The target is the gp53-like domain-containing protein from Phascolarctobacterium faecium.

Target sequence: MGGIVAYSLNQNGYVKFGCGLILQWGYSKSTGVNFPIAFRECYAVVSNAHSNTTGNADHYHLLSWTATGAAFGYWNMSFYGTLYIALGVE

Starting minibinder: QSEAEVLVELARRYGGNNFYLLLVDMAEAVSDPEARRVLIRIIKQMLEIDPDRSAEVRRRLRRLEQ

Structure prediction before any mutation:
């Protein structure tokens, strides 16, 4: 059964699909994030730096993730934060 | 409301083309074949609803389908 079965549509939010996938997203100004809800298993996290410079945009890195959150690294203070998405299952 | 309709609204609210590029990055990153297939289908449906997206988004999606 396709479609949406649950959601929280905020800047840090999630959507559960009928097939069992969960997509979560958010914005973090720190070295990590706790996802709005826990996955049973998080398959992957992808992220992009929100920055005021194109020269330093690649200093922001995904370090690791778990079923409940992710850790990010950054080299300097010239960026504003990280936009991320995470995909996994319930 | 369909998955694609929700994600188009999120893209319009939270990043435009960059949100689509993150979804494509996710499709490249996820190892589970069924999850990847589902995500690609949803992105294609999103582009039917929201067709005014950059050539880069469309090029990246075509590469995923090869």
């Amino acid at each position: 059964m396709g479609g949406i079965v649950a959601y929280s549509l905020n800047q840090n939010g999630y959507v559960k699909f009928g097939c069992g996938l969960i997509l979560q997203w958010g914005y973090s100004k720190s070295t990590g994030v706790n996802f709005p809800i826990a996955f049973r298993e998080c398959y992957a996290v992808v992220s992009n730096a929100h920055s005021n410079t194109t020269g330093n945009a690649d200093h922001y890195h995904l370090l690791s993730w778990t079923a409940t959150g992710a850790a990010f690294g950054y080299w300097n203070m010239s960026f504003y934060g990280t936009l991320y998405i995470a995909l996994g299952v319930e | 409301q369909s998955e694609a309709e929700v994600l188009v609204e999120l893209a319009r609210r939270y990043g435009g083309n960059n949100f689509y590029l993150l979804l494509v990055d996710m499709a490249e990153a996820v190892s589970d074949p069924e999850a990847r297939r589902v995500l690609i289908r949803i992105i294609k449906q999103m582009l039917e609803i929201d067709p005014d997206r950059s050539a880069e988004v469309r090029r990246r999606l075509r590469r995923l389908e090869q």

Every structure and outcome here is a computational prediction, with nothing measured in a lab.

## Mutant 1: L10F/L22A

The starting design is the first template, the design each mutant is built on and compared with. Its L10 touches target W25, and its L22 covers target V46, S47, L83 and I85. The pair of swaps is predicted to weaken binding. F10 adds target L9, but A22 keeps only I85. Lost packing is a plausible cause, though neither swap is tested alone.

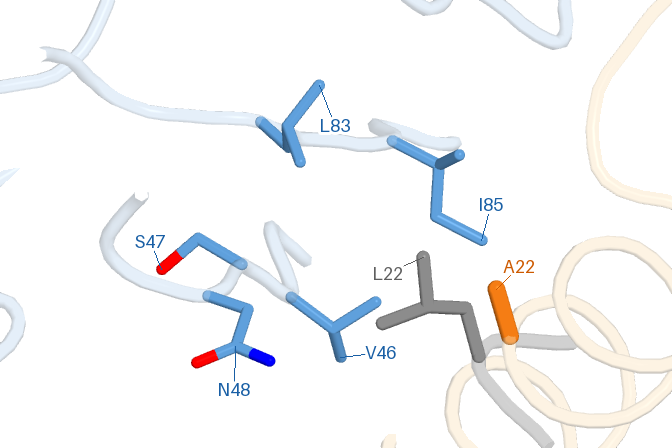
L22A with target V46, S47, N48, L83 and I85 (old side chain gray, new one orange, target blue). These views use one predicted model apiece and draw its polar contacts as dashes; the text counts only contacts that most of the models share.

## Mutant 2: E3K

Binder E3, in helix 1, hydrogen-bonds to the backbone of target G3 and touches target I4 and F17. Predicted affinity is far lower with lysine, and no reliable pose emerges. The site probably needs a hydrogen-bond acceptor, which lysine's side chain is not.

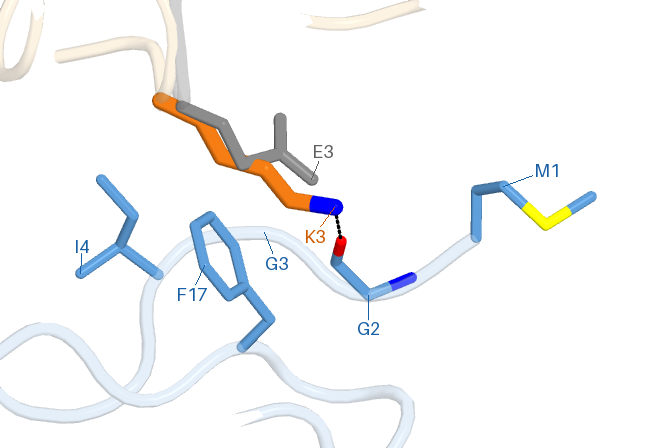
E3K with target M1, G2, G3, I4 and F17.

## Mutant 3: L7D

A turn further along, binder L7 rests against target L23. The mutant is a much poorer predicted binder and cannot be placed with confidence. Burying a carboxylate against leucine is likely too costly.

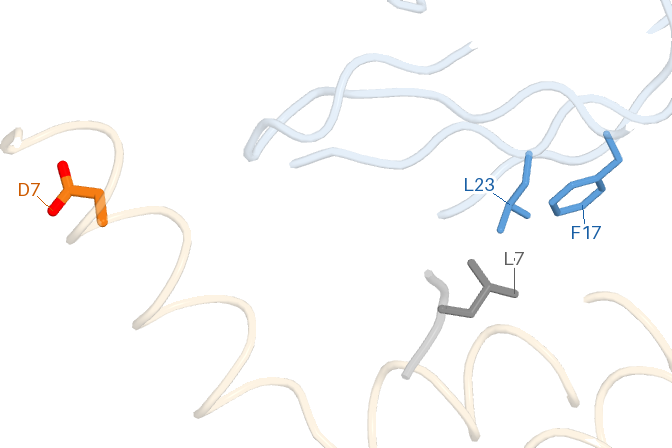
L7D laid onto the template's pose, with target F17 and L23.

## Mutant 4: V6E/D25Q

Binder V6 touches target I4, while D25 in helix 2 meets target V46. Together the swaps are predicted to weaken binding greatly, leaving the pose uncertain. A charge beside hydrophobic I4 is one suspect, but D25Q may contribute.

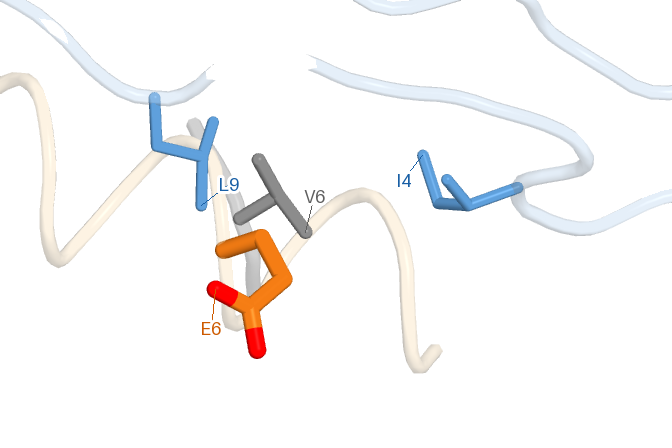
V6E laid onto the template's pose, with target I4 and L9.

## Mutant 5: A29S

Binder A29, in helix 2, only grazes target A44 and V46. Serine lowers predicted affinity. It grazes the same pair, while binder E3 loses its hydrogen bond to target G3. A hydroxyl may suit this nonpolar spot poorly, though the distant loss is unexplained.

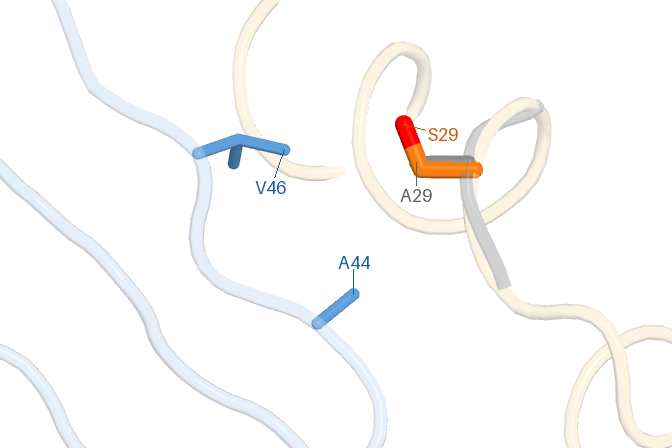
A29S with target A44 and V46.

## Mutant 6: M26F

From helix 2, binder M26 spans two target strands, touching A44, V45, V46, I85, A86 and L87. Predicted affinity is much lower with phenylalanine, and there is no dependable pose. A rigid ring presumably cannot fit where flexible methionine does.

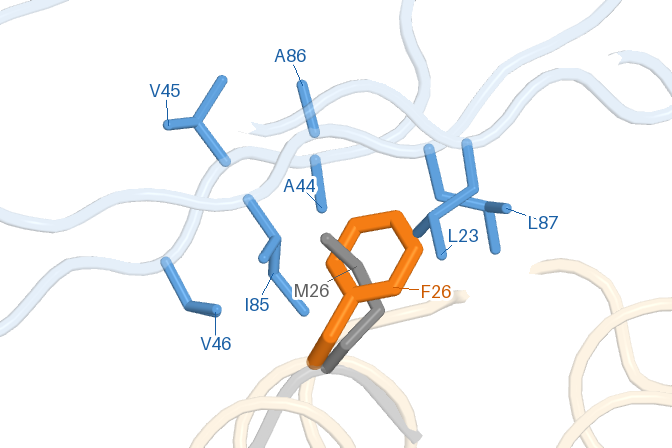
M26F laid onto the template's pose, with target L23, A44 to V46 and I85 to L87.

## Mutant 7: L7M

This swap returns to binder L7, the partner of target L23. Methionine is predicted to strengthen binding, and the mutant becomes the template. M7 keeps that contact, and binder Y14 gains a hydrogen bond to the backbone of target N10. A flexible, still hydrophobic side chain may let helix 1 settle more comfortably.

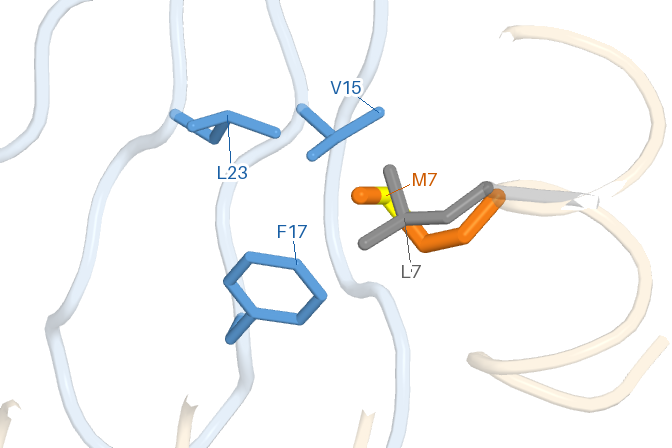
L7M with target V15, F17 and L23.

## Mutant 8: R13E

Binder R13, in helix 1, just brushes target L9. The charge reversal gives a poorer predicted binder. E13 makes no lasting contact, binder L10 loses target L9, and binder L22 loses target L83. Binder E3 and V38 pick up target M1, so the whole binder may have shifted.

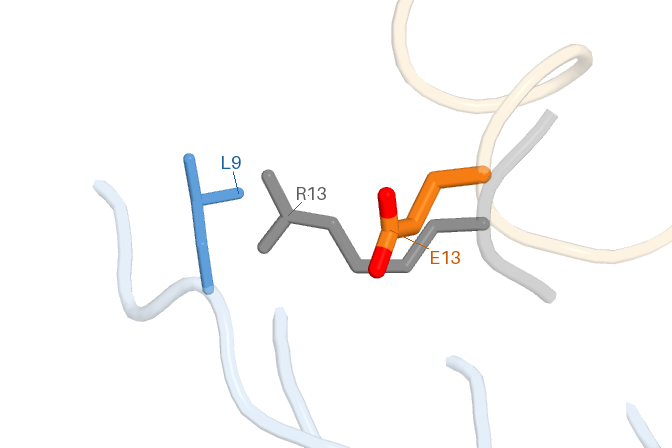
R13E with target L9.

## Mutant 9: V6Y

Binder V6 sits against target I4. With tyrosine, predicted affinity is far lower. Y6 nevertheless adds target Y7, and binder V30 and R41 gain target L87 and M1 respectively, while binder L22 loses target L83. The contacts don't readily explain so large a drop, though burying the hydroxyl could be costly.

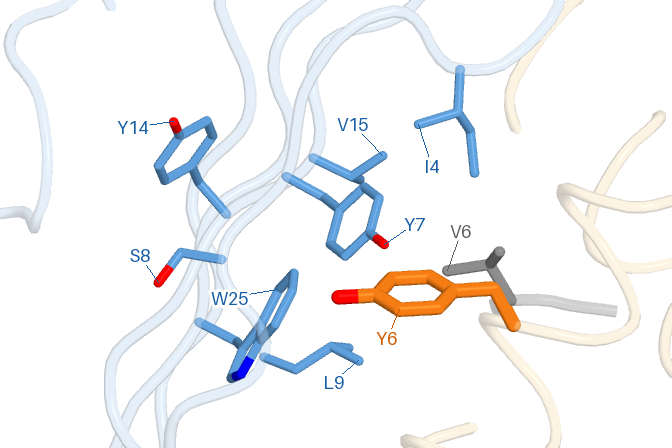
V6Y with target residues including I4, Y7, L9, V15 and W25.

## Mutant 10: L23Y

Binder L23, in helix 2, touches the target's own L23 and I85. The swap is predicted to weaken binding sharply. Y23 keeps only I85, binder L10 loses target L9, and binder Y14 loses target N10, hydrogen bond included. The larger ring may push helix 1 out of place.

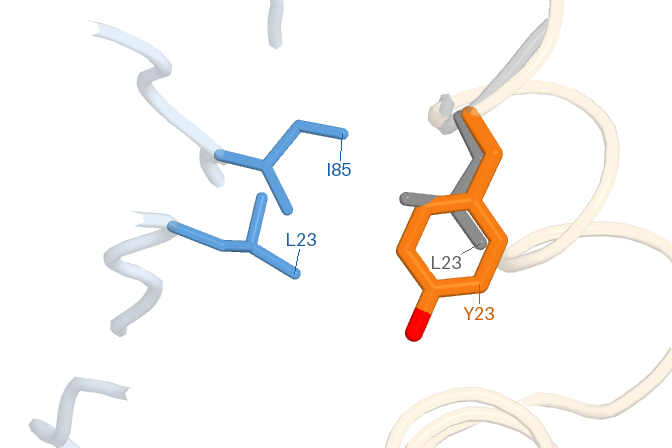
Binder L23Y with target L23 and I85.

## Mutant 11: D32L

Binder D32 lies against target Y43 from the loop between helices 2 and 3. Leucine makes a far poorer predicted binder, with no trustworthy pose. Aspartate often stabilizes turns and helix starts, so its main job may be shaping this loop.

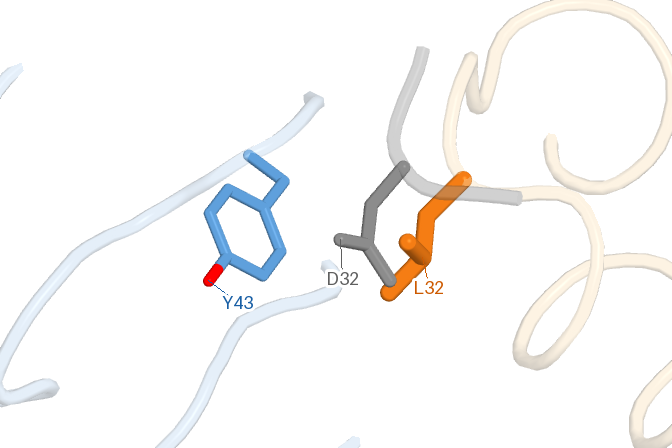
D32L with target Y43.

## Mutant 12: V6F/A55E

Binder V6 contacts target I4, whereas A55, in helix 4, has no consistent partner on the target. Predicted affinity is higher, and both swaps join L7M in the template.

F6 reaches target I4, Y7, L9 and V15, while E55 stays off the interface. Among other shifts, binder E3 and V38 gain target M1, and binder Y14 gains target W25 but loses its hydrogen bond to target Q11. The ring probably fills a hydrophobic patch without the cost of tyrosine's hydroxyl, although a contribution from A55E cannot be excluded.

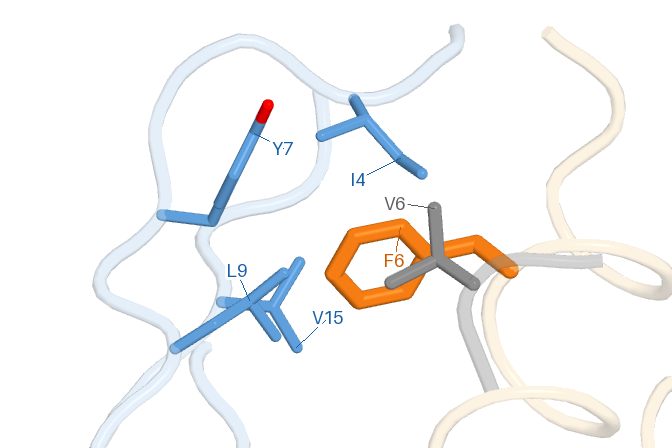
V6F with target I4, Y7, L9 and V15.

## Mutant 13: Q1M

Q1, at the binder's N-terminus, makes no lasting target contact. Predicted affinity is about the same with methionine, so the template stays. The new side chain only skims target I4, and the contacts gained and lost along helix 1 may cancel out.

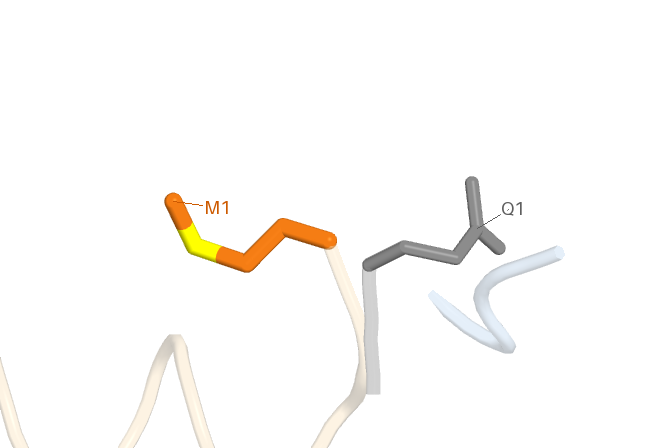
Q1M, with no target residue near enough to draw.

## Mutant 14: V30R

Binder V30, in the loop after helix 2, leans on target Y43. Arginine is predicted to weaken binding severely, and the pose becomes unreliable. A long, charged side chain probably fits this largely nonpolar corner badly.

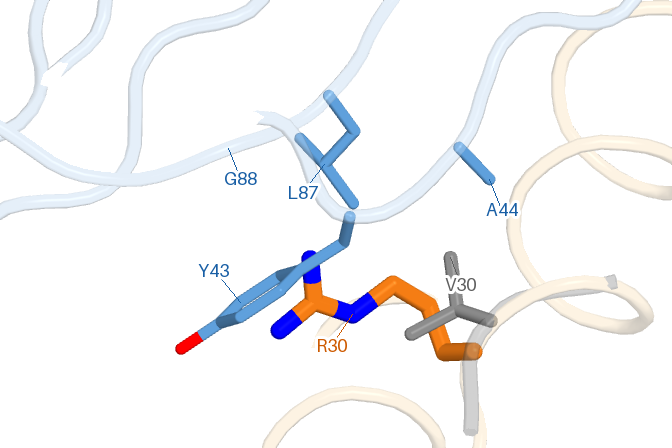
V30R laid onto the template's pose, with target Y43, A44, L87 and G88.

## Mutant 15: Y14E/V30L

Binder Y14 hydrogen-bonds to the backbone of target N10 and touches target W25, while binder V30 meets target Y43. Predicted binding is essentially unchanged, and neither swap is kept. E14 retains only W25, and L30 adds target L87. Either both swaps are tolerated or a gain offsets a loss.

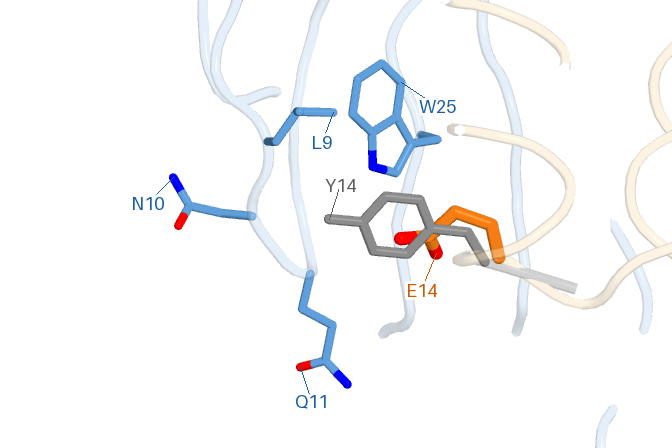
Y14E with target L9, N10, Q11 and W25.

## Mutant 16: Y14T/D25Y

In the template, Y14 engages target N10 and W25, and D25 touches target V46. The mutant is a comparable predicted binder and is not carried forward. T14 merely brushes target W25 and L83, while Y25 keeps V46. This again suggests that Y14's hydrogen bond is dispensable, unless the second swap compensates.

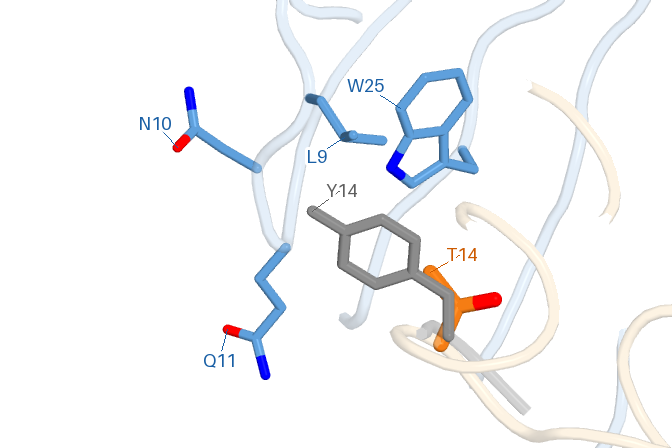
Y14T with target L9, N10, Q11 and W25.

## Mutant 17: F6E/L22V

Binder F6 covers target I4, Y7, L9 and V15, and binder L22 covers target V46, S47, L83 and I85. Predicted affinity is far lower, with no convincing pose. Putting a charge on one hydrophobic patch and a shorter side chain on the other could both hurt.

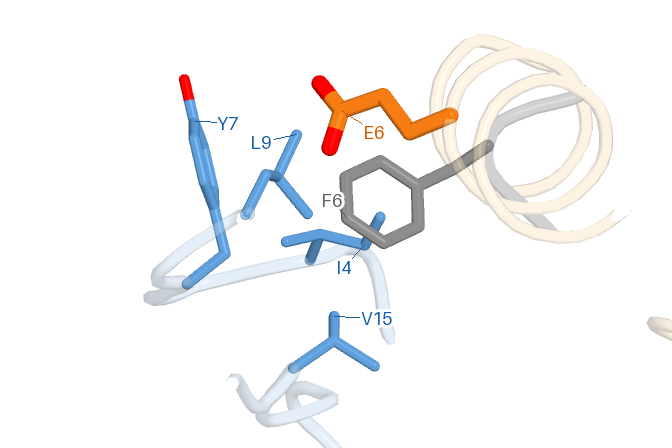
F6E laid onto the template's pose, with target I4, Y7, L9 and V15.

## Mutant 18: L10F/D32E

Binder L10 touches target W25, and binder D32 touches target Y43. These swaps are predicted to weaken binding greatly. Both contacts survive and F10 adds target L9, but binder Y14 loses W25 and its hydrogen bond to target N10, and binder V30 loses Y43. The ring may crowd Y14, or the longer acid may distort the loop.

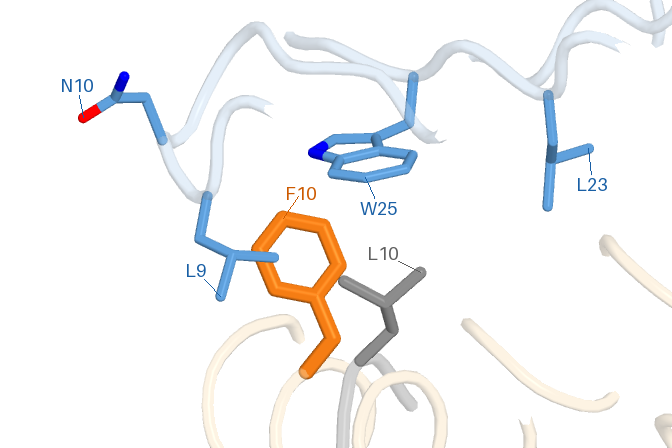
L10F with target L9, N10, L23 and W25.

## Mutant 19: S2D

Binder S2, just before helix 1, makes glancing contact with target I4. Predicted affinity holds about level, and the template stays. D2 touches I4 just as lightly, probably leaving its charge in solvent.

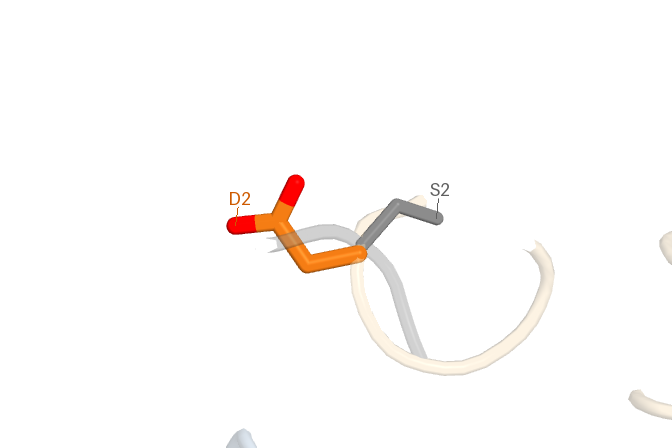
S2D, with no target residue near enough to draw.

## What the predictions favor

The best design is mutant 12, which carries V6F/L7M/A55E. It is a better predicted binder than the start, with a confidently modelled interface.

Final sequence: QSEAEFMVELARRYGGNNFYLLLVDMAEAVSDPEARRVLIRIIKQMLEIDPDRSEEVRRRLRRLEQ

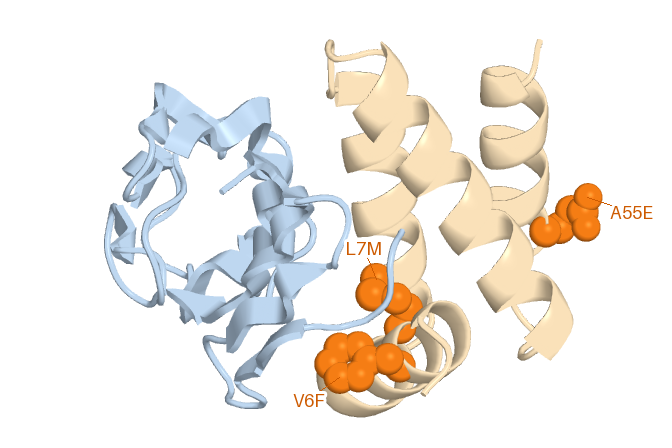
The final complex, with the target pale blue, the binder pale orange and side chains changed from the start as orange spheres.

The predictions favor well-fitted hydrophobic side chains laid across the target's strands. On binder helix 1, that means phenylalanine at 6 (seen only alongside A55E) over target I4, Y7, L9 and V15, methionine at 7 against target L23, and leucine at 10 on target W25. On helix 2, binder L22, L23 and M26 cover the patch around target V46 and I85. The predictions also favor keeping binder E3 for its hydrogen bond to target G3, along with D32 and an aliphatic residue at 30 beside target Y43.

They disfavor lysine at binder position 3, charge at 7 or 30 (and probably 6), tyrosine at 6 or 23, phenylalanine at 26, serine at 29, glutamate at 13 and leucine at 32. Enlarging binder L10 or shrinking L22 also looks risky, though that evidence comes only from paired swaps. Binder positions 1 and 2, and possibly 14 and 25, appear more forgiving.